# Mutations in a minibinder against a Flavobacteriales plasmid pRiA4b Orf3-like domain-containing protein

Target sequence: MIYRLRVILDNDTDDDIFRDIEINKSANLEDFHNSITQSFGFEGNEMASFYLSDKEWNQGEEISLFDLGDIGQTNRLMSDVLMESEINNDNNRIIYVYDFLNLWTFLIELVEIVELNSGVNYPNLIFSKGQIPSTVPEKKFKAEKRFDEENEDDELGNYNEYDDFYN

Starting binder sequence: MSSSEIRKIFRKQAREAVAEIEKEFAERAEYLEEKYGKEFVAKMKFVVIWEVQKGFFRAFWEETKGKRREISRRVRRR

Predicted starting complex, target first:
């Protein structure tokens, strides 16, 4: 069975910003995290967490992307948690935060459970509306870089591909 | 104040707090690394930064509590 989830940027702009993603219910939360970051065009190299939620979007248990080692918190890890264990028709809301410095926060709802389509590779982005507001100054002068339409090479020349601002 | 404005304030505060933590660890690096080892000190710094960042998220989430219900309801109608 396939989960259809709507991933909504928690933002106060006039236009809604969201993605609809299909993913196998037996995928783990790290797989889901990767599909979210790819669907919004994030690098995927920042700290991220899911928070279990109720119908009021109250913040519950944190399930984190990174292991803090022997001196950190004892959170469950995204790679160890199946989507179907935490998300279902009775508990259809979860919160996702990407990049705790920029606070990209997302309200996520399970919308529908459907049969697997053998002609489709999952996870699958089925709808996309809006763009993350720009907080990166280079967006203006990189818009003309030809990473282009059917590039001959797959090297896009992305300059910041994982600027560990910090560790 | 809008959710966007509140987010910008918390972003600024979180960045300033992280920068101060980095500075304090750097000022004590030789002492801490000699006493506890480089790997332990790096893990401790990461834990401190991570906990501070999560604290800013929690405060942001409480401050914007009423605003996100409106957003969710609006998009759900589509």

All structures and binding effects described here were predicted computationally, not measured in a laboratory.

## Helix 2 along the target's strands and loops

Step 1 introduced A59S, I71L and S72A, and the rank was essentially unchanged. On binder helix 2, Leu71 packed against target Ile8 and Asp10, whereas Ile71 had met Asp10 and Asn11. Binder Ala72 settled against target Trp57, and position 59 made no lasting contact in either form. The starting design remained the incumbent.

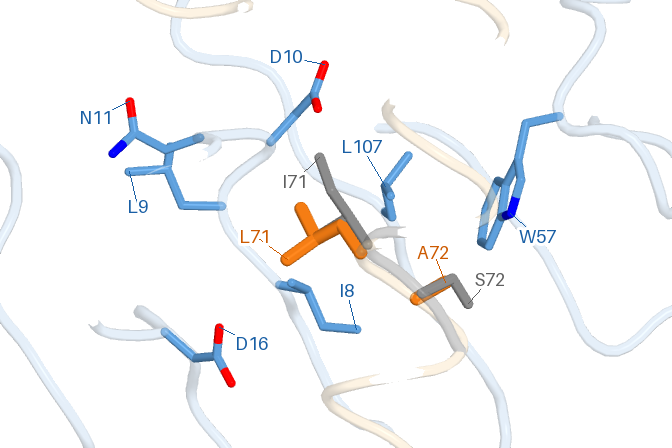
I71L and S72A near target Ile8, Asp10, Asn11 and Trp57, with old side chains in gray, new ones in orange and target residues in blue. Dashes in these pictures mark polar contacts in a single prediction; the text follows the consensus of the predictions, so the two can differ.

Step 2 combined F40Q, F46V and F60R and ranked far lower. Binder Phe40 had rested on target Ile71, Phe46 on target Met47 and Leu68, and Phe60 on target Leu103. The variant could not be placed reliably, so its contacts were unknown. Removing these aromatic rings together may have cost too much hydrophobic packing.

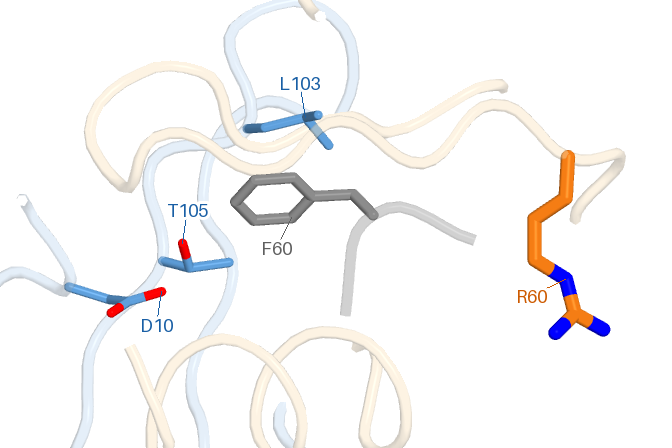
F60R, overlaid on the earlier pose, near target Asp10, Leu103 and Thr105.

With E51D, F57Y and R74Y, step 3 also ranked far lower and yielded no trustworthy pose. Binder Glu51 had hydrogen-bonded to target Gln73, and Arg74 had paired with target Asp16. Binder Phe57 had nestled among target Tyr51, Val97, Phe100 and Leu103. An added hydroxyl might fit poorly in such nonpolar surroundings, although that mutation was not tested alone.

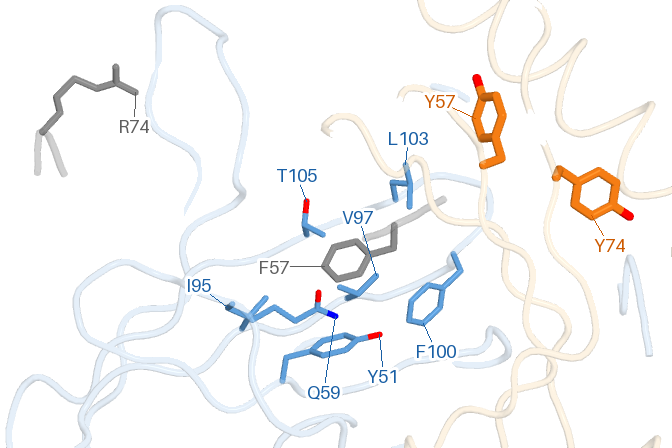
F57Y and R74Y, overlaid on the earlier pose, with target Tyr51, Val97, Phe100 and Leu103.

## Helix 1 and the patch around target Asp10

Step 4 made R7Y, E22K and R58Q, which ranked far below the incumbent. On binder helix 1, Arg7 had formed a salt bridge with target Asp10 and hydrogen bonds to the backbone of Asp10 and Leu103. Tyr7 still leaned on Leu103 and bonded to the target's Asn102 backbone, but offered no positive charge, a plausible cause of the drop. Binder position 22 stayed off the interface, and position 58 still only grazed target Gln59.

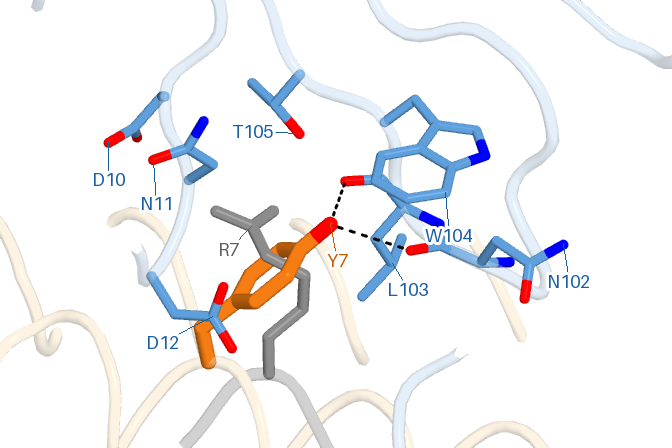
R7Y beside target Asp10, Asn102 and Leu103.

R7K, K43Q and R74Q, in step 5, left the rank about level. Binder Lys7 kept the packing and backbone bond with target Leu103, though it formed no salt bridge here. Binder Gln43 packed on target Ile71, while Gln74 gave up the pairing with target Asp16, which therefore appeared dispensable. The mutations were not kept.

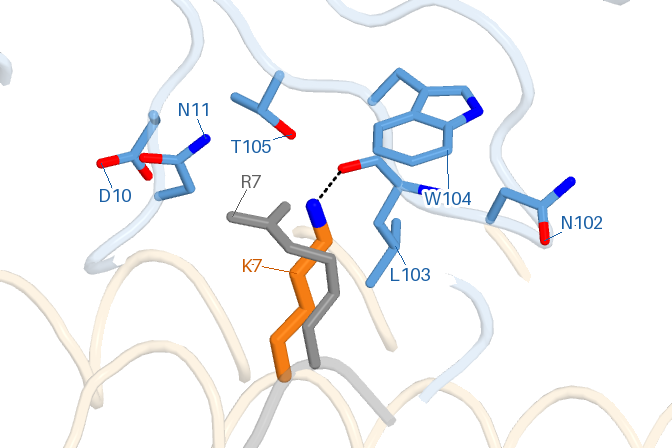
R7K beside target Asp10, Asn102 and Leu103.

Step 6 brought A14S, F60L and V75A and ranked lower. Near the end of binder helix 2, Val75 had filled the space by target Ile8, Asp16 and Phe18. Ala75 kept only the Ile8 packing and a backbone bond to target Arg6, probably leaving the site underfilled. Binder Leu60 still met target Leu103, and Ser14 stayed peripheral, but Arg7 lost its salt bridge.

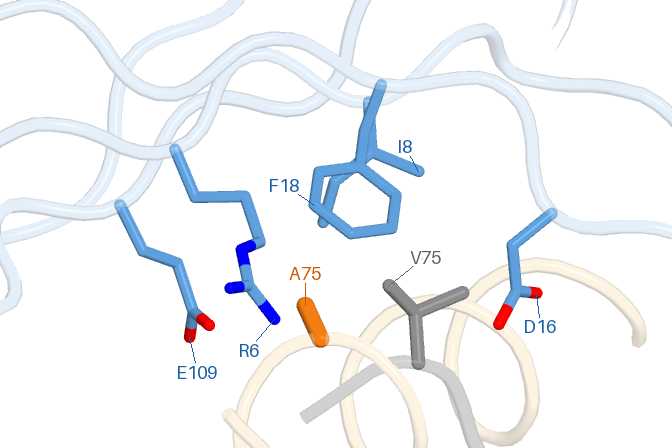
V75A among target Arg6, Ile8, Asp16 and Phe18.

The rank was lower again in step 7, with S4A, R7Q and R76K. Binder Ala4 lost the backbone bond that Ser4 had made to target Asp12, and neutral Gln7 held target Leu103 but not Asp10. Binder Lys76 escaped the like charge of target Arg93 but lost the salt bridge to target Glu109. Any of these polar losses could have contributed.

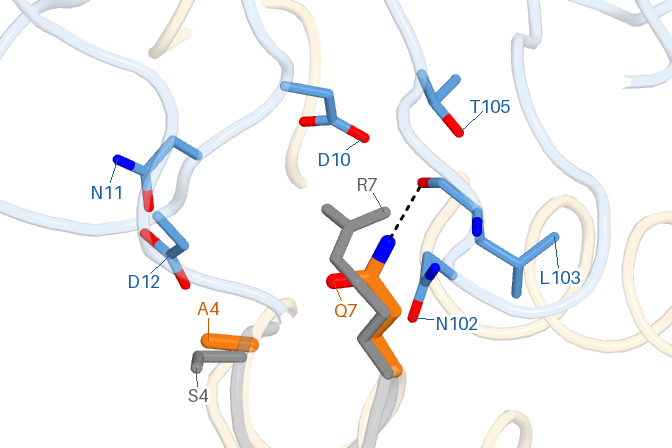
R7Q and S4A near target Asp10, Asp12 and Leu103.

## The binder's C terminus and the surface around target Trp57

Step 8 paired R58S with R78Q and ranked higher, becoming the incumbent. Both arginines had made only glancing contact. Binder Ser58 now hydrogen-bonded to target Gln59, and the terminal Gln78 bonded to target Asp16 and Lys129 while lying against Phe18. Glutamine can both donate and accept hydrogen bonds, which may suit a site of mixed charge, though the two mutations were not separated.

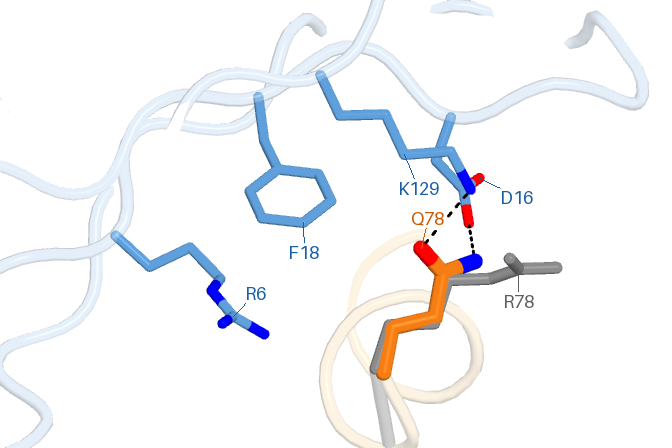
R78Q among target Arg6, Asp16, Phe18 and Lys129.

Step 9 added R15E, F60W and R68F and ranked below the new incumbent. Binder Glu15 lost the arginine's hydrogen bond to target Asn102 and most of its contact with Leu101. Binder Trp60 met target Thr105 instead of Leu103. Binder Phe68 abandoned the packing of Arg68 on target Trp57 and Leu107, perhaps because a rigid ring could not follow the path of a flexible chain.

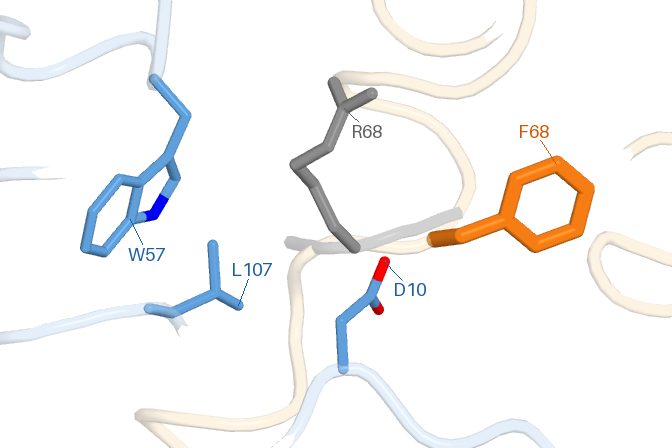
R68F near target Asp10, Trp57 and Leu107.

S3I, R7K and R68L ranked higher in step 10 and were carried forward. Binder Lys7 formed a salt bridge with target Asp10, which Arg7 lacked in the incumbent, and bonded to the backbone of target Leu103. Binder Leu68 kept target Leu107 and exchanged Trp57 for Asp10, while Ile3 preserved the serine's contacts with target Asp12. The restored charge pair may have helped, but R7K had also been part of the level result in step 5.

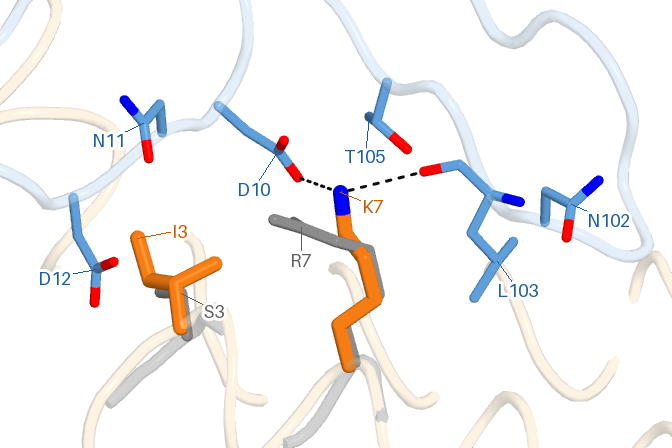
R7K and S3I near target Asp10, Asp12 and Leu103.

## The two ends of helix 2

Step 11, comprising F40R and I71L, ranked higher and supplied the next incumbent. At the start of binder helix 2, Arg40 retained the phenylalanine's packing on target Ile71 and added a salt bridge to target Asp70. Toward the other end, binder Leu71 exchanged target Asp12 for the hydrophobic Ile8 while keeping Asp10. Because I71L had brought no evident gain in step 1, the new salt bridge was the likelier contributor, although the backgrounds differed.

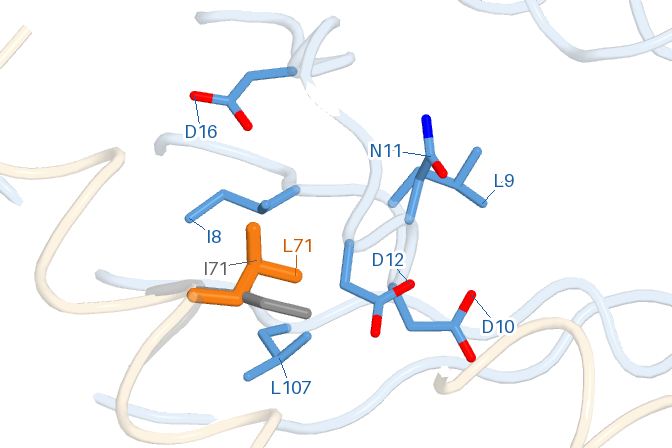
I71L among target Ile8, Asp10 and Asp12.

In step 12, V47A, F60Y and R69M ranked higher and were all retained. Binder Phe60 had by then only brushed the target, whereas Tyr60 hydrogen-bonded to target Asp10, presumably through its hydroxyl. Binder Met69 kept the packing on target Glu56 and Trp57 without the arginine's polar bonds to Glu56, and Ala47 largely withdrew from target Ile71 and Gly72. The tyrosine's bond, along with renewed bonds from binder Ser4 to target Asp12, may have outweighed these losses.

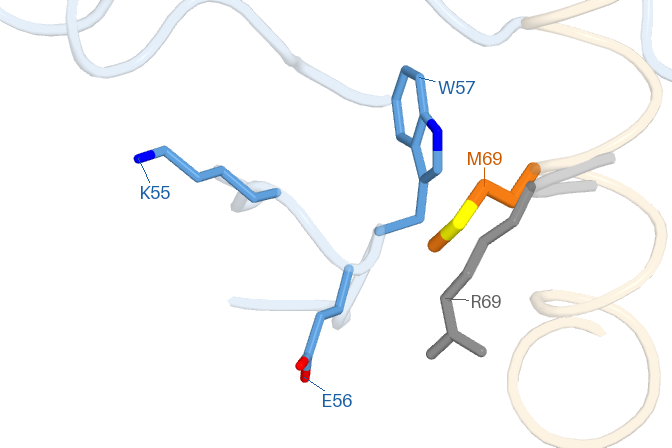
R69M near target Lys55, Glu56 and Trp57, with the old binder overlaid on the new pose.

## The target's Asn102 loop and neighbouring acidic residues

Step 13 tested R11Q, K43E and R74A, with no appreciable change in rank, and the incumbent stood. Binder Gln11 kept a bond to the backbone of target Asn102 but lost the arginine's side-chain bond to it and the packing on Asn102 and Leu103. Binder Glu43 loosened from target Ile71, and Ala74 released target Asp16. As in step 5, positions 43 and 74 appeared tolerant.

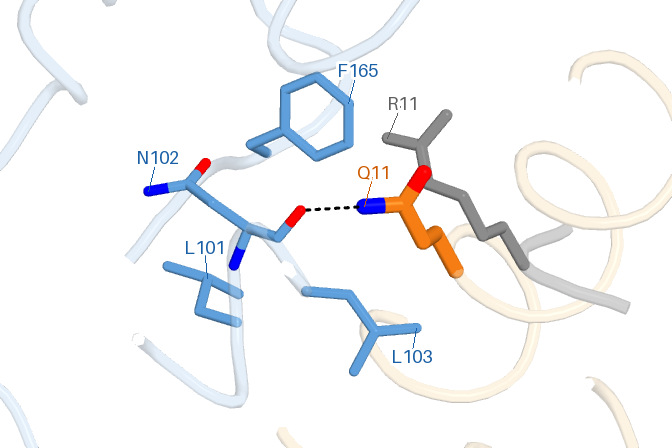
R11Q beside target Leu101, Asn102 and Leu103.

K7T and S58E ranked far lower in step 14. Binder Thr7 kept none of the lysine's contacts with target Asp10 and Leu103, and Glu58 lost the serine's bond to target Gln59. Nearby, binder Ser4 let go of target Asp12, and Arg11 lost a bond to target Asn102, suggesting that helix 1 had loosened.

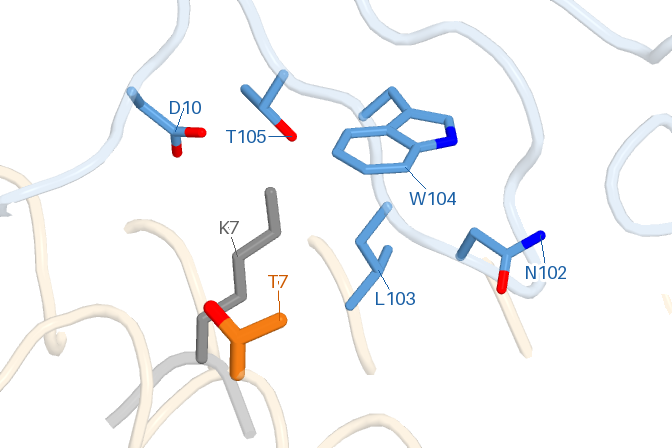
K7T near target Asp10, Asn102 and Leu103.

Step 15 made K7V and E51T and ranked lower. Binder Val7 packed on target Leu103 but lost the backbone bond to it and the salt bridge to Asp10, and the same Ser4 and Arg11 bonds disappeared. Binder Glu51 had only skimmed target Gln73, so Thr51 gave up little, pointing to position 7 as the more probable cause.

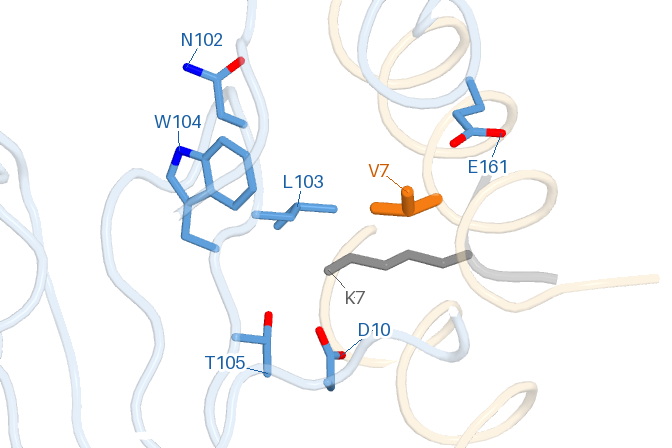
K7V near target Asp10, Asn102 and Leu103.

## The complete interface

The design from step 12 was the overall best and ranked far higher than the start, with a confidently predicted interface. It carried S3I, R7K, F40R, V47A, R58S, F60Y, R68L, R69M, I71L and R78Q.

Final binder sequence: MSISEIKKIFRKQAREAVAEIEKEFAERAEYLEEKYGKERVAKMKFAVIWEVQKGFFSAYWEETKGKLMELSRRVRRQ

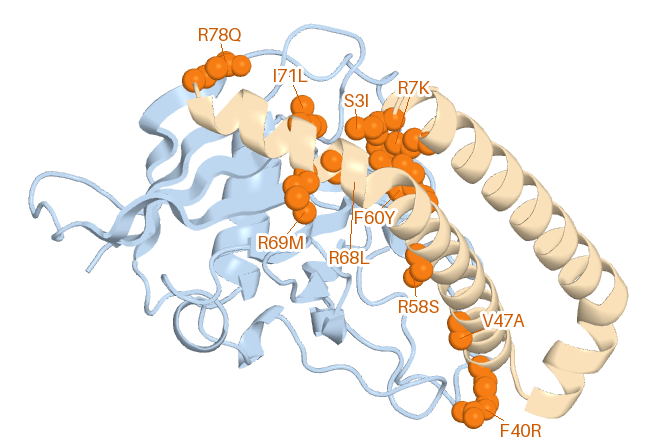
The final complex, with the target in pale blue, the binder in pale orange and side chains that differ from the start as orange spheres.

The predictions favored a hydrophobic face on binder helix 2. Phe46 lay on target Phe66 and Leu68, Trp50 on target Met47 and Phe100, Phe57 on target Tyr51, Val97 and Leu103, and Trp61 on target Trp57, Ile95 and Leu107. The two tryptophans were never varied, so their role was inferred from contacts alone. Aliphatic side chains suited binder positions 68, 69, 71 and 75.

Around this face, the predictions favored partners for the target's acidic and polar groups: lysine or arginine at binder position 7 and tyrosine at 60 for Asp10, arginine at 40 for Asp70, serine at 58 for Gln59, and glutamine at 78 for Asp16 and Lys129. Binder positions 43 and 74 tolerated some substitution.

The changes to avoid, each seen only in combination, were chiefly an uncharged residue at binder position 7, which accompanied a lower rank every time. The predictions also argued against a hydroxyl on Phe57, smaller side chains at 46 or 75, glutamine or glutamate at 58, arginine, leucine or tryptophan at 60, and phenylalanine at 68.